# Redesigning a helical minibinder against a Microviridae nonstructural protein

The most distinctive residue of this site is N73, a polar side chain on a strand of the target. In the starting complex three binder side chains reach it with hydrogen bonds: Q15 from helix 1, and D39 and Q42 from helix 2, the last to its backbone. The target is a nonstructural protein from Microviridae sp., shown here in a sequence that may be only one of its domains.

Target sequence: MQKSVYAVYDCKAQIFGNPFFALNDGVALRDFSTAATDPASTISQHPVDFSLFKIGMYDDFKGQLMPLEANINLGLASQFTQGELNVS

The binder is a minibinder of 85 residues, and its first two helices make the contacts.

Starting design: SRAARKQLIQVLRAQIKAIEKKKKEGDPPGSAKIILKMDAAQVKVLKKEAAKEGSEEAEEDIEELEELLEEYEELLEEFEELAAQ

Co-folded model of the target and the binder:
């Protein structure tokens, strides 16, 4: 079975965080958007600085990591935050 | 894929908005050029896939992606020039 490999890029620190697995892009995005809206997370504090990338695949039968031809930008954290436009 | 093209269109729009916000607030641009390089590489892959697909929608999506990359690059170059002054 192949699993997708993701990492969050910190634009200010200029580094990817630790890679993690998710079943598919939808699950990875849901987890990322949850972090982007969690006030305790660093991502929610600086949402213009964090982007979710898909960086590879992992084959758990062969124990092999496989890079993608290009990293896939799945989203910027600020896409998942809403302004306080209708709340005073 | 179609979903991948639409997703990246929305990502690029958000990145342009984020750079505009940083410029307005006086924040430095950071490593936005590194993100731009990764996005450009992704568009090249999507363009190869779109050529195989051959649909009018795929061609329109690639045109929009390339226009957004150009807009992002121009905005970032202007911003970096201001930050260097």
């Amino acid at each position: 079975m192949q699993k997708s490999v993701y990492a969050v890029y910190d634009c200010k620190a200029q580094i990817f965080g630790n890679p993690f697995f998710a079943l598919n892009d939808g699950v990875a995005l849901r987890d990322f958007s949850t972090a982007a809206t969690d006030p305790a997370s660093t991502i929610s504090q600086h949402p213009v600085d964090f982007s979710l990338f898909k960086i590879g695949m992992y084959d758990d039968f062969k124990g092999q990591l496989m890079p993608l031809e290009a990293n896939i930008n799945l989203g910027l954290a600020s896409q998942f935050t809403q302004g306080e436009l209708n709340v005073s | 894929s179609r979903a991948a093209r639409k997703q990246l269109i929305q990502v690029l729009r958000a990145q342009i908005k984020a750079i505009e916000k940083k410029k307005k607030e006086g924040d430095p641009p950071g490593s936005a050029k590194i993100i731009l390089k990764m996005d450009a590489a992704q568009v090249k892959v999507l363009k190869k896939e779109a050529a195989k697909e051959g649909s009018e929608e795929a061609e329109e999506d690639i045109e929009e992606l390339e226009e957004l990359l150009e807009e992002y690059e121009e905005l970032l170059e202007e911003f970096e020039e201001l930050a260097a002054q």

Around N73 the target offers mixed chemistry. Its residues L74 and G75 lie under Q7 and V11 of binder helix 1, and V48 and D49 sit near A18 and K22 of the same helix. Helix 2 covers the aromatic target residues Y9, F16 and F53 with I35 and M38, places S31 beside C11 and Q14, and pairs K48 with the acidic E69. Every structure and every ranking below is computed, not measured, and any of them may be mistaken. Each mutant is built from the reference, meaning the best design so far, and compared with it.

## P29I

This mutant replaces P29, in the loop between the binder's two contacting helices, with isoleucine. It comes out ahead of the reference in the prediction, and the change is carried forward. Neither side chain does much at the interface: P29 has no steady contact with the target, and I29 only grazes C11. Nearby, M38 gains contact with N71, while S31 and I35 lose their packing against C11. These small shifts do not explain the gain.

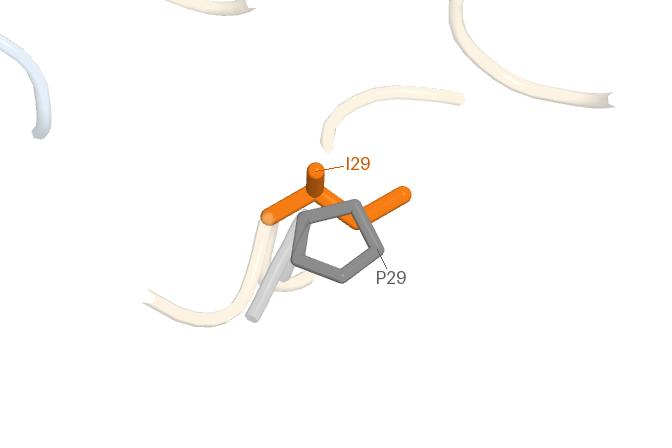
Close-up of P29I, with the old side chain in gray and the new one in orange; no target residue is close enough to be drawn. The close-ups each come from a single predicted structure, whose polar contacts are dashed; the text goes by what most predictions agree on, which may be fewer bonds.

## D39N

D39, on helix 2, becomes asparagine, which has nearly the same shape but no charge. The mutant ranks far lower than the reference, which stays as it was. In the model N39 still hydrogen-bonds to the target's N73, as D39 does, so the direct contact survives. The hydrogen bond from the binder's Q15 to the same N73 is lost. The likely reason for the drop is the missing negative charge, since that is the main thing the change removes.

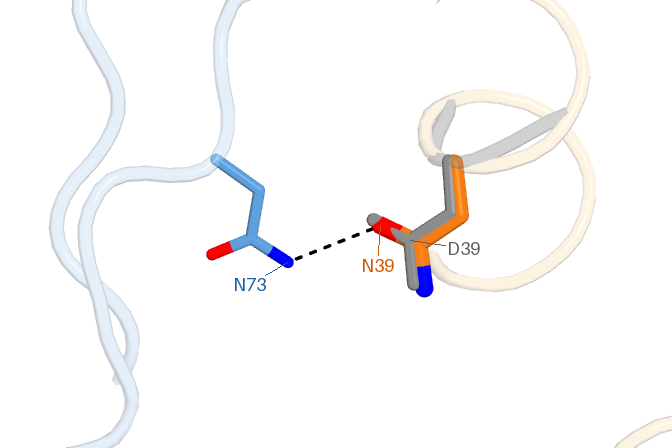
Close-up of D39N, with the target's N73.

## Q15S

Here Q15, the helix 1 partner of N73, is shortened to serine. The prediction places this mutant behind the reference, and the change is dropped. Q15 hydrogen-bonds to N73, whereas S15 makes only a marginal contact with L76. Serine is polar too, but probably too short to replace glutamine here. The binder's D27 and S31 also lose their polar contacts with K12 and Y9 of the target, so the damage is not purely local.

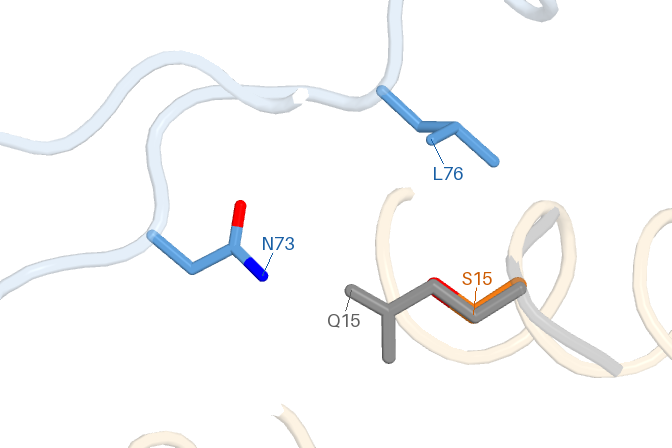
Close-up of Q15S, with N73 and L76 of the target.

## I35L/D39N/A51E

Three changes on helix 2 are made together: I35 to leucine, D39 to asparagine and A51 to glutamate. The mutant falls far behind in the prediction, and the reference is kept. L35 trades the contact with Y9 for one with F53, N39 keeps its hydrogen bond to N73, and position 51 has no steady contact before or after. Q15 again loses its bond to N73. The result matches the drop seen with D39N alone, though this mutant cannot divide the blame among its changes.

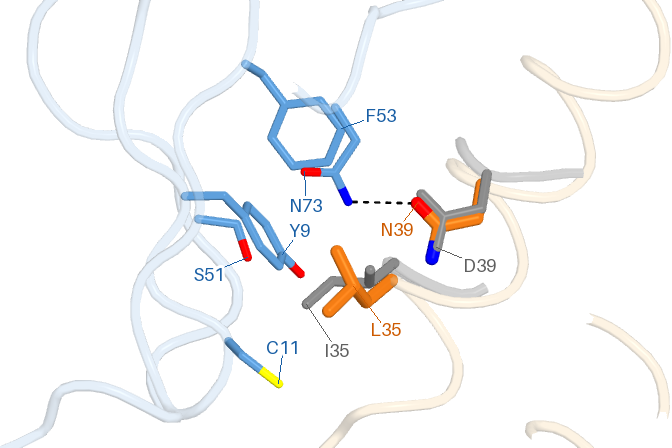
Close-up of I35L and D39N, with Y9, C11, S51, F53 and N73 of the target.

## A14V

A14 lies on helix 1, against the target's Q79, and is enlarged to valine. This mutant ranks lower than the reference and is set aside. V14 still packs against Q79 and adds L76, so the site looks better filled, not worse. Elsewhere, D27 loses its salt bridge with K12. The contacts do not settle why the design slips; they show only that extra greasy contact at this position is no guarantee of a better ranking.

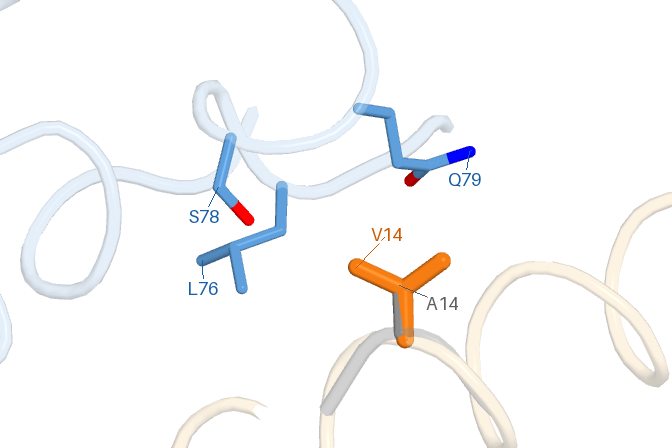
Close-up of A14V, with L76, S78 and Q79 of the target.

## Q7Y/L8N/S31D

This mutant combines Q7 to tyrosine and L8 to asparagine on helix 1 with S31 to aspartate at the start of helix 2. It comes out far behind the reference, which remains in place. The binder settles into a different pose, and none of the three new side chains keeps a steady contact. Gone are the packing of Q7 on L74 and the hydrogen bonds of S31 to Y9 and C11, along with the contacts of Q15, A18 and K22 with N73, V48 and D49. With the whole pose moved, no single change can be blamed.

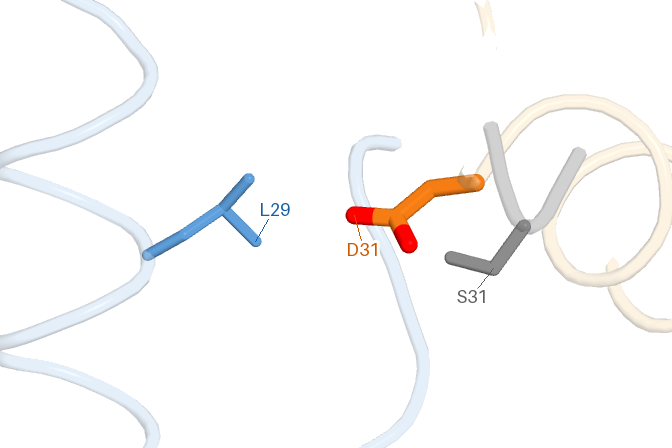
Close-up of S31D, with the old binder laid onto the new pose and L29 of the target.

## A14E/A18V/S31G

Now A14 becomes glutamate and A18 valine, both on helix 1, while S31 on helix 2 is cut back to glycine. In the prediction the mutant is level with the reference, so nothing is carried forward. E14 keeps Q79, adds L76 and hydrogen-bonds to S78. V18 stays on V48. G31 loses the side-chain contacts of serine but keeps a backbone hydrogen bond with C11. D27 loses its salt bridge with K12, yet the ranking holds. Gains and losses may cancel, but the combination hides which matter.

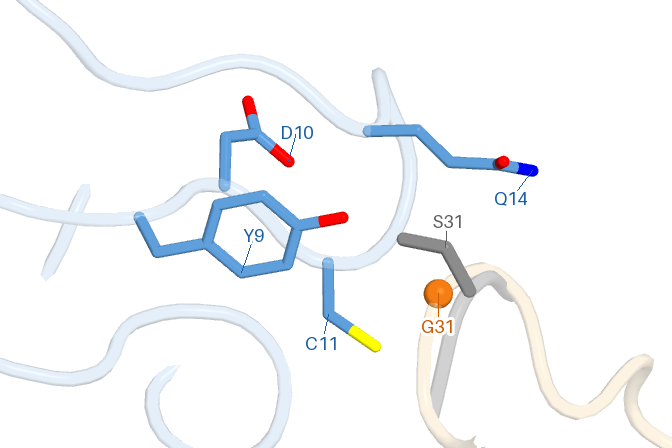
Close-up of S31G, with Y9, D10, C11 and Q14 of the target.

## V11T/S31Y/I35F

V11 on helix 1 becomes threonine, and on helix 2 S31 becomes tyrosine and I35 phenylalanine. The mutant ranks far below the reference and is not adopted. On paper the contacts grow: F35 spreads over Y9, C11, S51, F53 and L76, and Y31 packs against C11, K12 and Q14. T11 gains a hydrogen bond to Q79 but gives up N73. The lost contacts, including the salt bridge from D27 to K12, do not account clearly for so large a fall. A wider aromatic surface is evidently not enough.

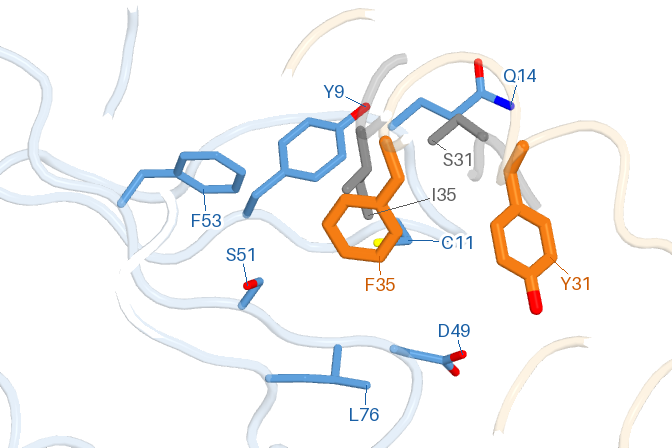
Close-up of I35F and S31Y, with Y9, C11, Q14, D49, S51, F53 and L76 of the target.

## A18V

Taken alone, A18 on helix 1 is changed to valine. This mutant comes out behind in the prediction, and alanine stays. Both side chains pack on the target's V48, and valine reaches L76 as well. The only losses are at D27, which no longer pairs with K12 or sits close to D49. One possible reason is size: alanine may simply fit this spot with less strain. The contacts themselves do not prove it.

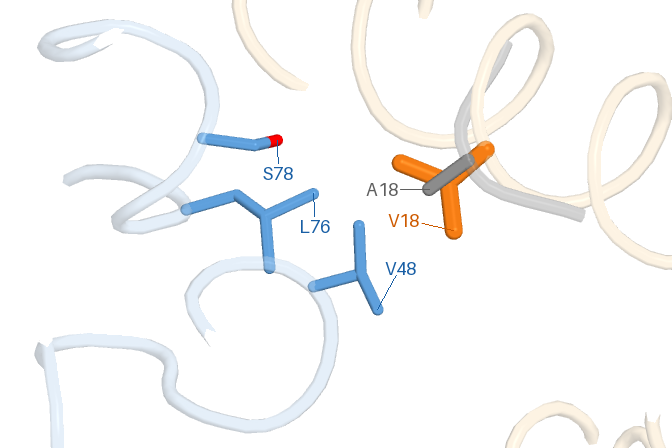
Close-up of A18V, with V48, L76 and S78 of the target.

## A18N

The same alanine is now replaced by asparagine, which is larger and polar. The mutant ranks far lower than the reference, and the change is rejected. N18 packs on V48 and L76 and adds a hydrogen bond to the backbone of V48, while S31 swaps its hydrogen bond to Y9 for looser packing. A polar group set among greasy residues probably loses more by giving up water than its new bond returns. Polarity cannot be the whole story, since valine also ranks below alanine here.

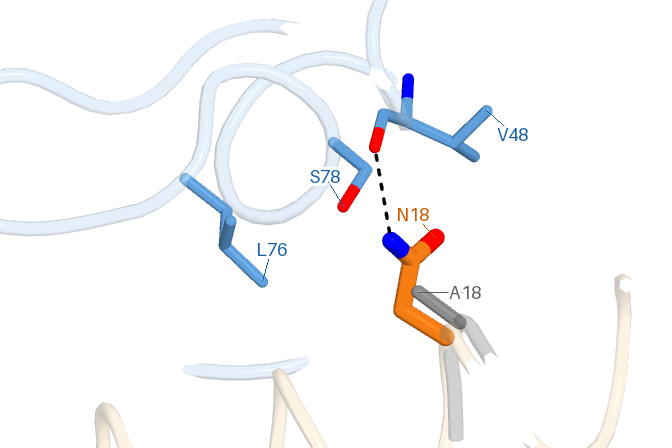
Close-up of A18N, with V48, L76 and S78 of the target.

## K17E/P28A/G30S

K17 on helix 1 becomes glutamate, P28 in the loop becomes alanine, and G30 at the start of helix 2 becomes serine. Together they put the mutant behind the reference, which is retained. K17 and P28 make only marginal contacts, with E84 and K12, and both vanish. S30 gains a hydrogen bond to Q14, but the neighboring S31 loses its bond to Y9 and its backbone bond with C11. That exchange may be a poor one, though the three changes cannot be separated.

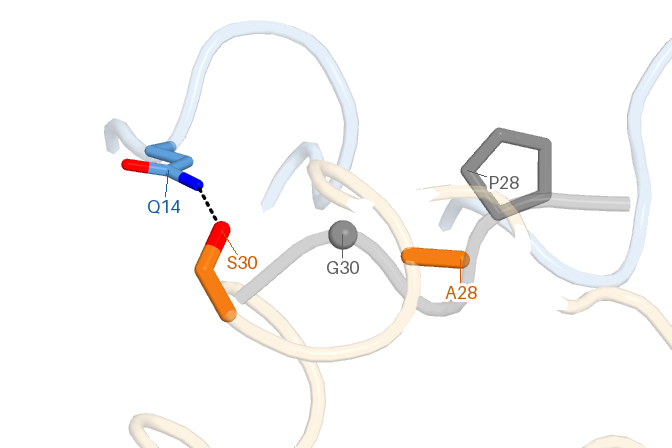
Close-up of G30S and P28A, with the old binder laid onto the new pose and Q14 of the target.

## I29P/I35F/M38H

This mutant restores the original proline at loop position 29 and, on helix 2, changes I35 to phenylalanine and M38 to histidine. It lands far below the reference in the ranking, and none of it is kept. F35 leaves Y9 but packs on C11, S51, F53 and L76. H38 holds F16 and F53 while losing N71. V11 also loses G75, and S31 its bonds to Y9 and C11. Histidine is more polar than methionine and may suit the aromatic surface less well, but its share of the loss is unknown.

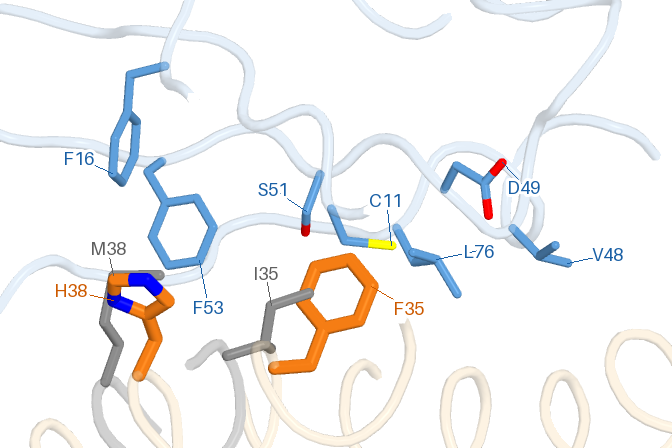
Close-up of I35F and M38H, with C11, F16, V48, D49, S51, F53 and L76 of the target.

## M38L

M38, in the middle of the helix 2 contact surface, is changed to leucine. The mutant comes out far behind in the prediction, so methionine stays. M38 packs on F16, F53 and N71, but L38 keeps only F53. The pose shifts as well, and V11, K22 and S31 lose contacts with G75, V48 and Y9. Leucine is just as greasy but shorter, and that lost length is the likely reason.

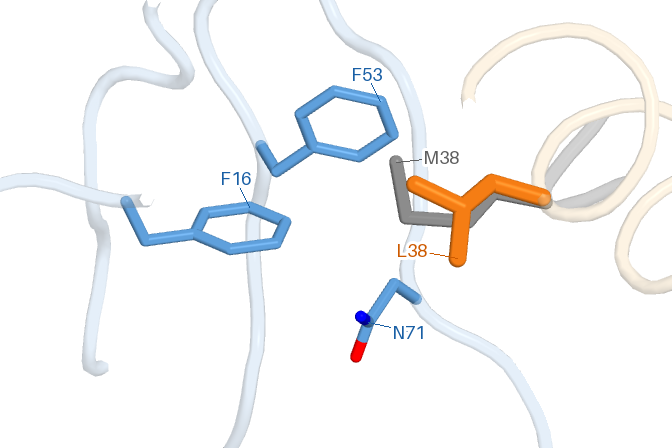
Close-up of M38L, with F16, F53 and N71 of the target.

## P28L

The loop residue P28 is replaced by leucine. Against the reference, this mutant ranks far lower and is discarded. P28 only brushes the target's K12, while L28 packs on it properly. In the same model S31 loses its hydrogen bond to Y9 and its backbone bond with C11. A greasy side chain has nothing to offer the charge of K12, which may be why the added contact brings no benefit.

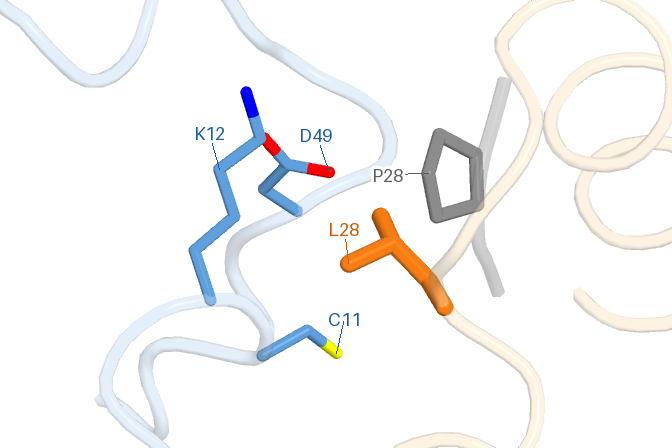
Close-up of P28L, with C11, K12 and D49 of the target.

## V11N/K22M/G30D

On helix 1, V11 becomes asparagine and K22 methionine; on helix 2, G30 becomes aspartate. The mutant drops far behind the reference, which is unchanged. N11 replaces packing on N73 and G75 with a hydrogen bond to the backbone of N73. M22 and D30 have no steady contact, so the salt bridge from K22 to D49 is gone, as is the packing of A18 on V48. Methionine has no charge to offer D49, a plausible part of the loss, though not one isolated here.

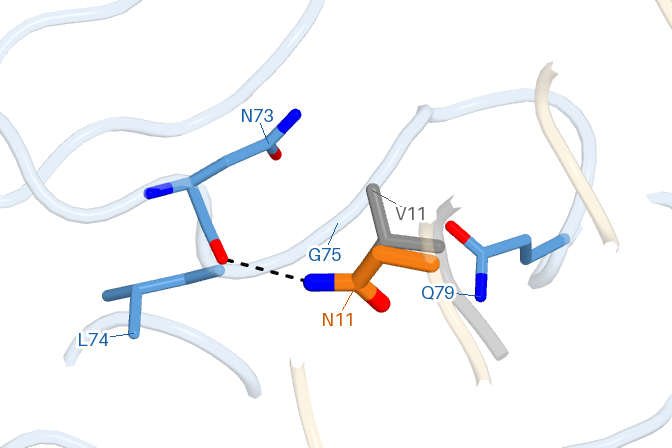
Close-up of V11N, with N73, L74, G75 and Q79 of the target.

## Q7R/K21V/S31G

Q7 becomes arginine and K21 valine on helix 1, with S31 on helix 2 cut to glycine. This mutant ranks higher than the reference, and all three changes are carried forward. R7 packs on L74 as Q7 does. K21 has no steady contact, whereas V21 packs on V48, a sensible match of greasy side chains. G31 gives up the hydrogen bonds of serine to Y9 and C11, while the neighboring I34 now packs on Y9 and Q14. Which change brings the gain cannot be told.

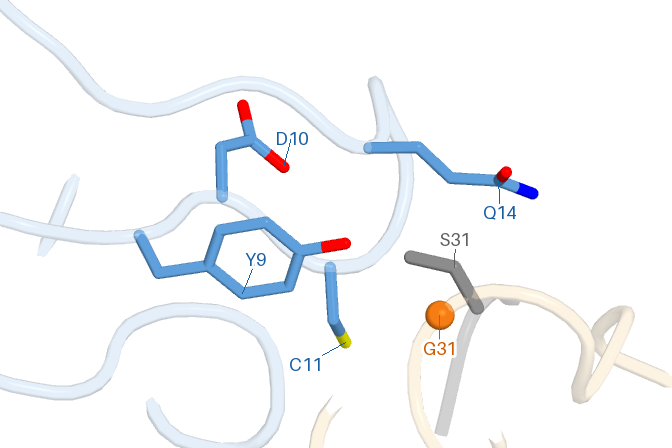
Close-up of S31G, with Y9, D10, C11 and Q14 of the target.

## I35L

Against the new reference, I35 on helix 2 is changed to leucine by itself. The prediction separates the two designs hardly at all, and isoleucine is kept. L35 holds on to Y9 and adds F53, while M38 gains Y9 and loses N71. The two side chains are equally greasy and similar in size, which fits the even result.

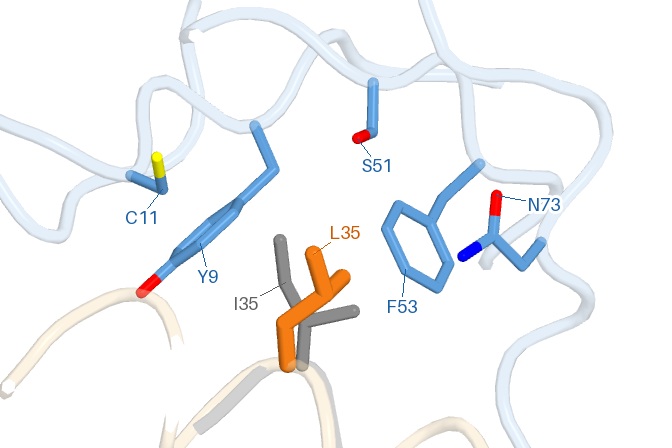
Close-up of I35L, with Y9, C11, S51, F53 and N73 of the target.

## R13K/E20K/A32S

R13 and E20 on helix 1 both become lysine, and A32 on helix 2 becomes serine. The mutant ranks about level with the reference, which stands. Positions 13 and 20 have no steady contact with the target before or after, and position 32 merely touches C11 in both designs. With so little changed at the interface, an even outcome is unsurprising, even though E20K reverses a charge.

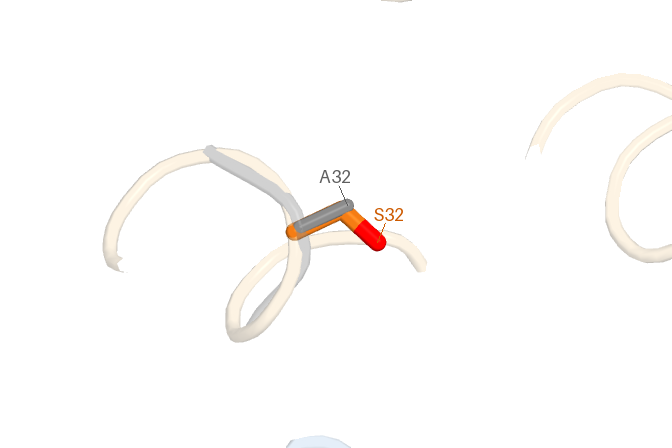
Close-up of A32S; no target residue is close enough to be drawn.

## The final design

The best design carries P29I, Q7R, K21V and S31G, and it ranks far higher than the starting design in the prediction.

Final design: SRAARKRLIQVLRAQIKAIEVKKKEGDPIGGAKIILKMDAAQVKVLKKEAAKEGSEEAEEDIEELEELLEEYEELLEEFEELAAQ

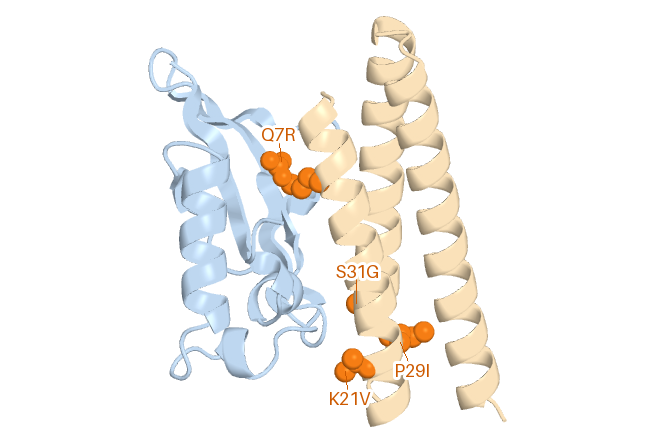
The whole final complex, with the target in pale blue, the binder in pale orange, and the side chains that differ from the start as orange spheres.

## What this target wants from a binder

The predictions favor a binder that meets N73 with well-placed polar side chains. Position 39 should carry an acid, because asparagine keeps the hydrogen bond and still ranks far lower. Position 15 favors glutamine over the shorter serine. Q42 also bonds to N73 but is never varied, so its importance is untested.

Next to this polar center, the aromatic residues F16 and F53 call for a long, flexible, greasy side chain at position 38. Methionine is favored there: leucine alone ranks far lower, and histidine does so in company. Position 35 accepts isoleucine or leucine about equally, while both mutants with phenylalanine fall far behind, always alongside other changes.

On helix 1, position 18 favors small alanine against V48. Valine alone ranks lower and asparagine far lower, though valine is tolerated in one combination. Position 14 likewise prefers alanine to valine, with glutamate tolerated in that same combination. Valine at position 11 and lysine at position 22, which faces D49, look worth keeping, but the evidence comes only from combined changes. Arginine at 7 and valine at 21 belong to a favorable set whose parts are not separated.

In the loop, isoleucine is favored at 29 and proline at 28, where leucine ranks far lower. Glycine is acceptable at 31, while tyrosine and aspartate there appear only in mutants that rank far lower.

The broadest caution concerns contact for its own sake. Several mutants touch more of the target and still rank lower, so the predictions favor side chains of the right size and charge over merely larger ones.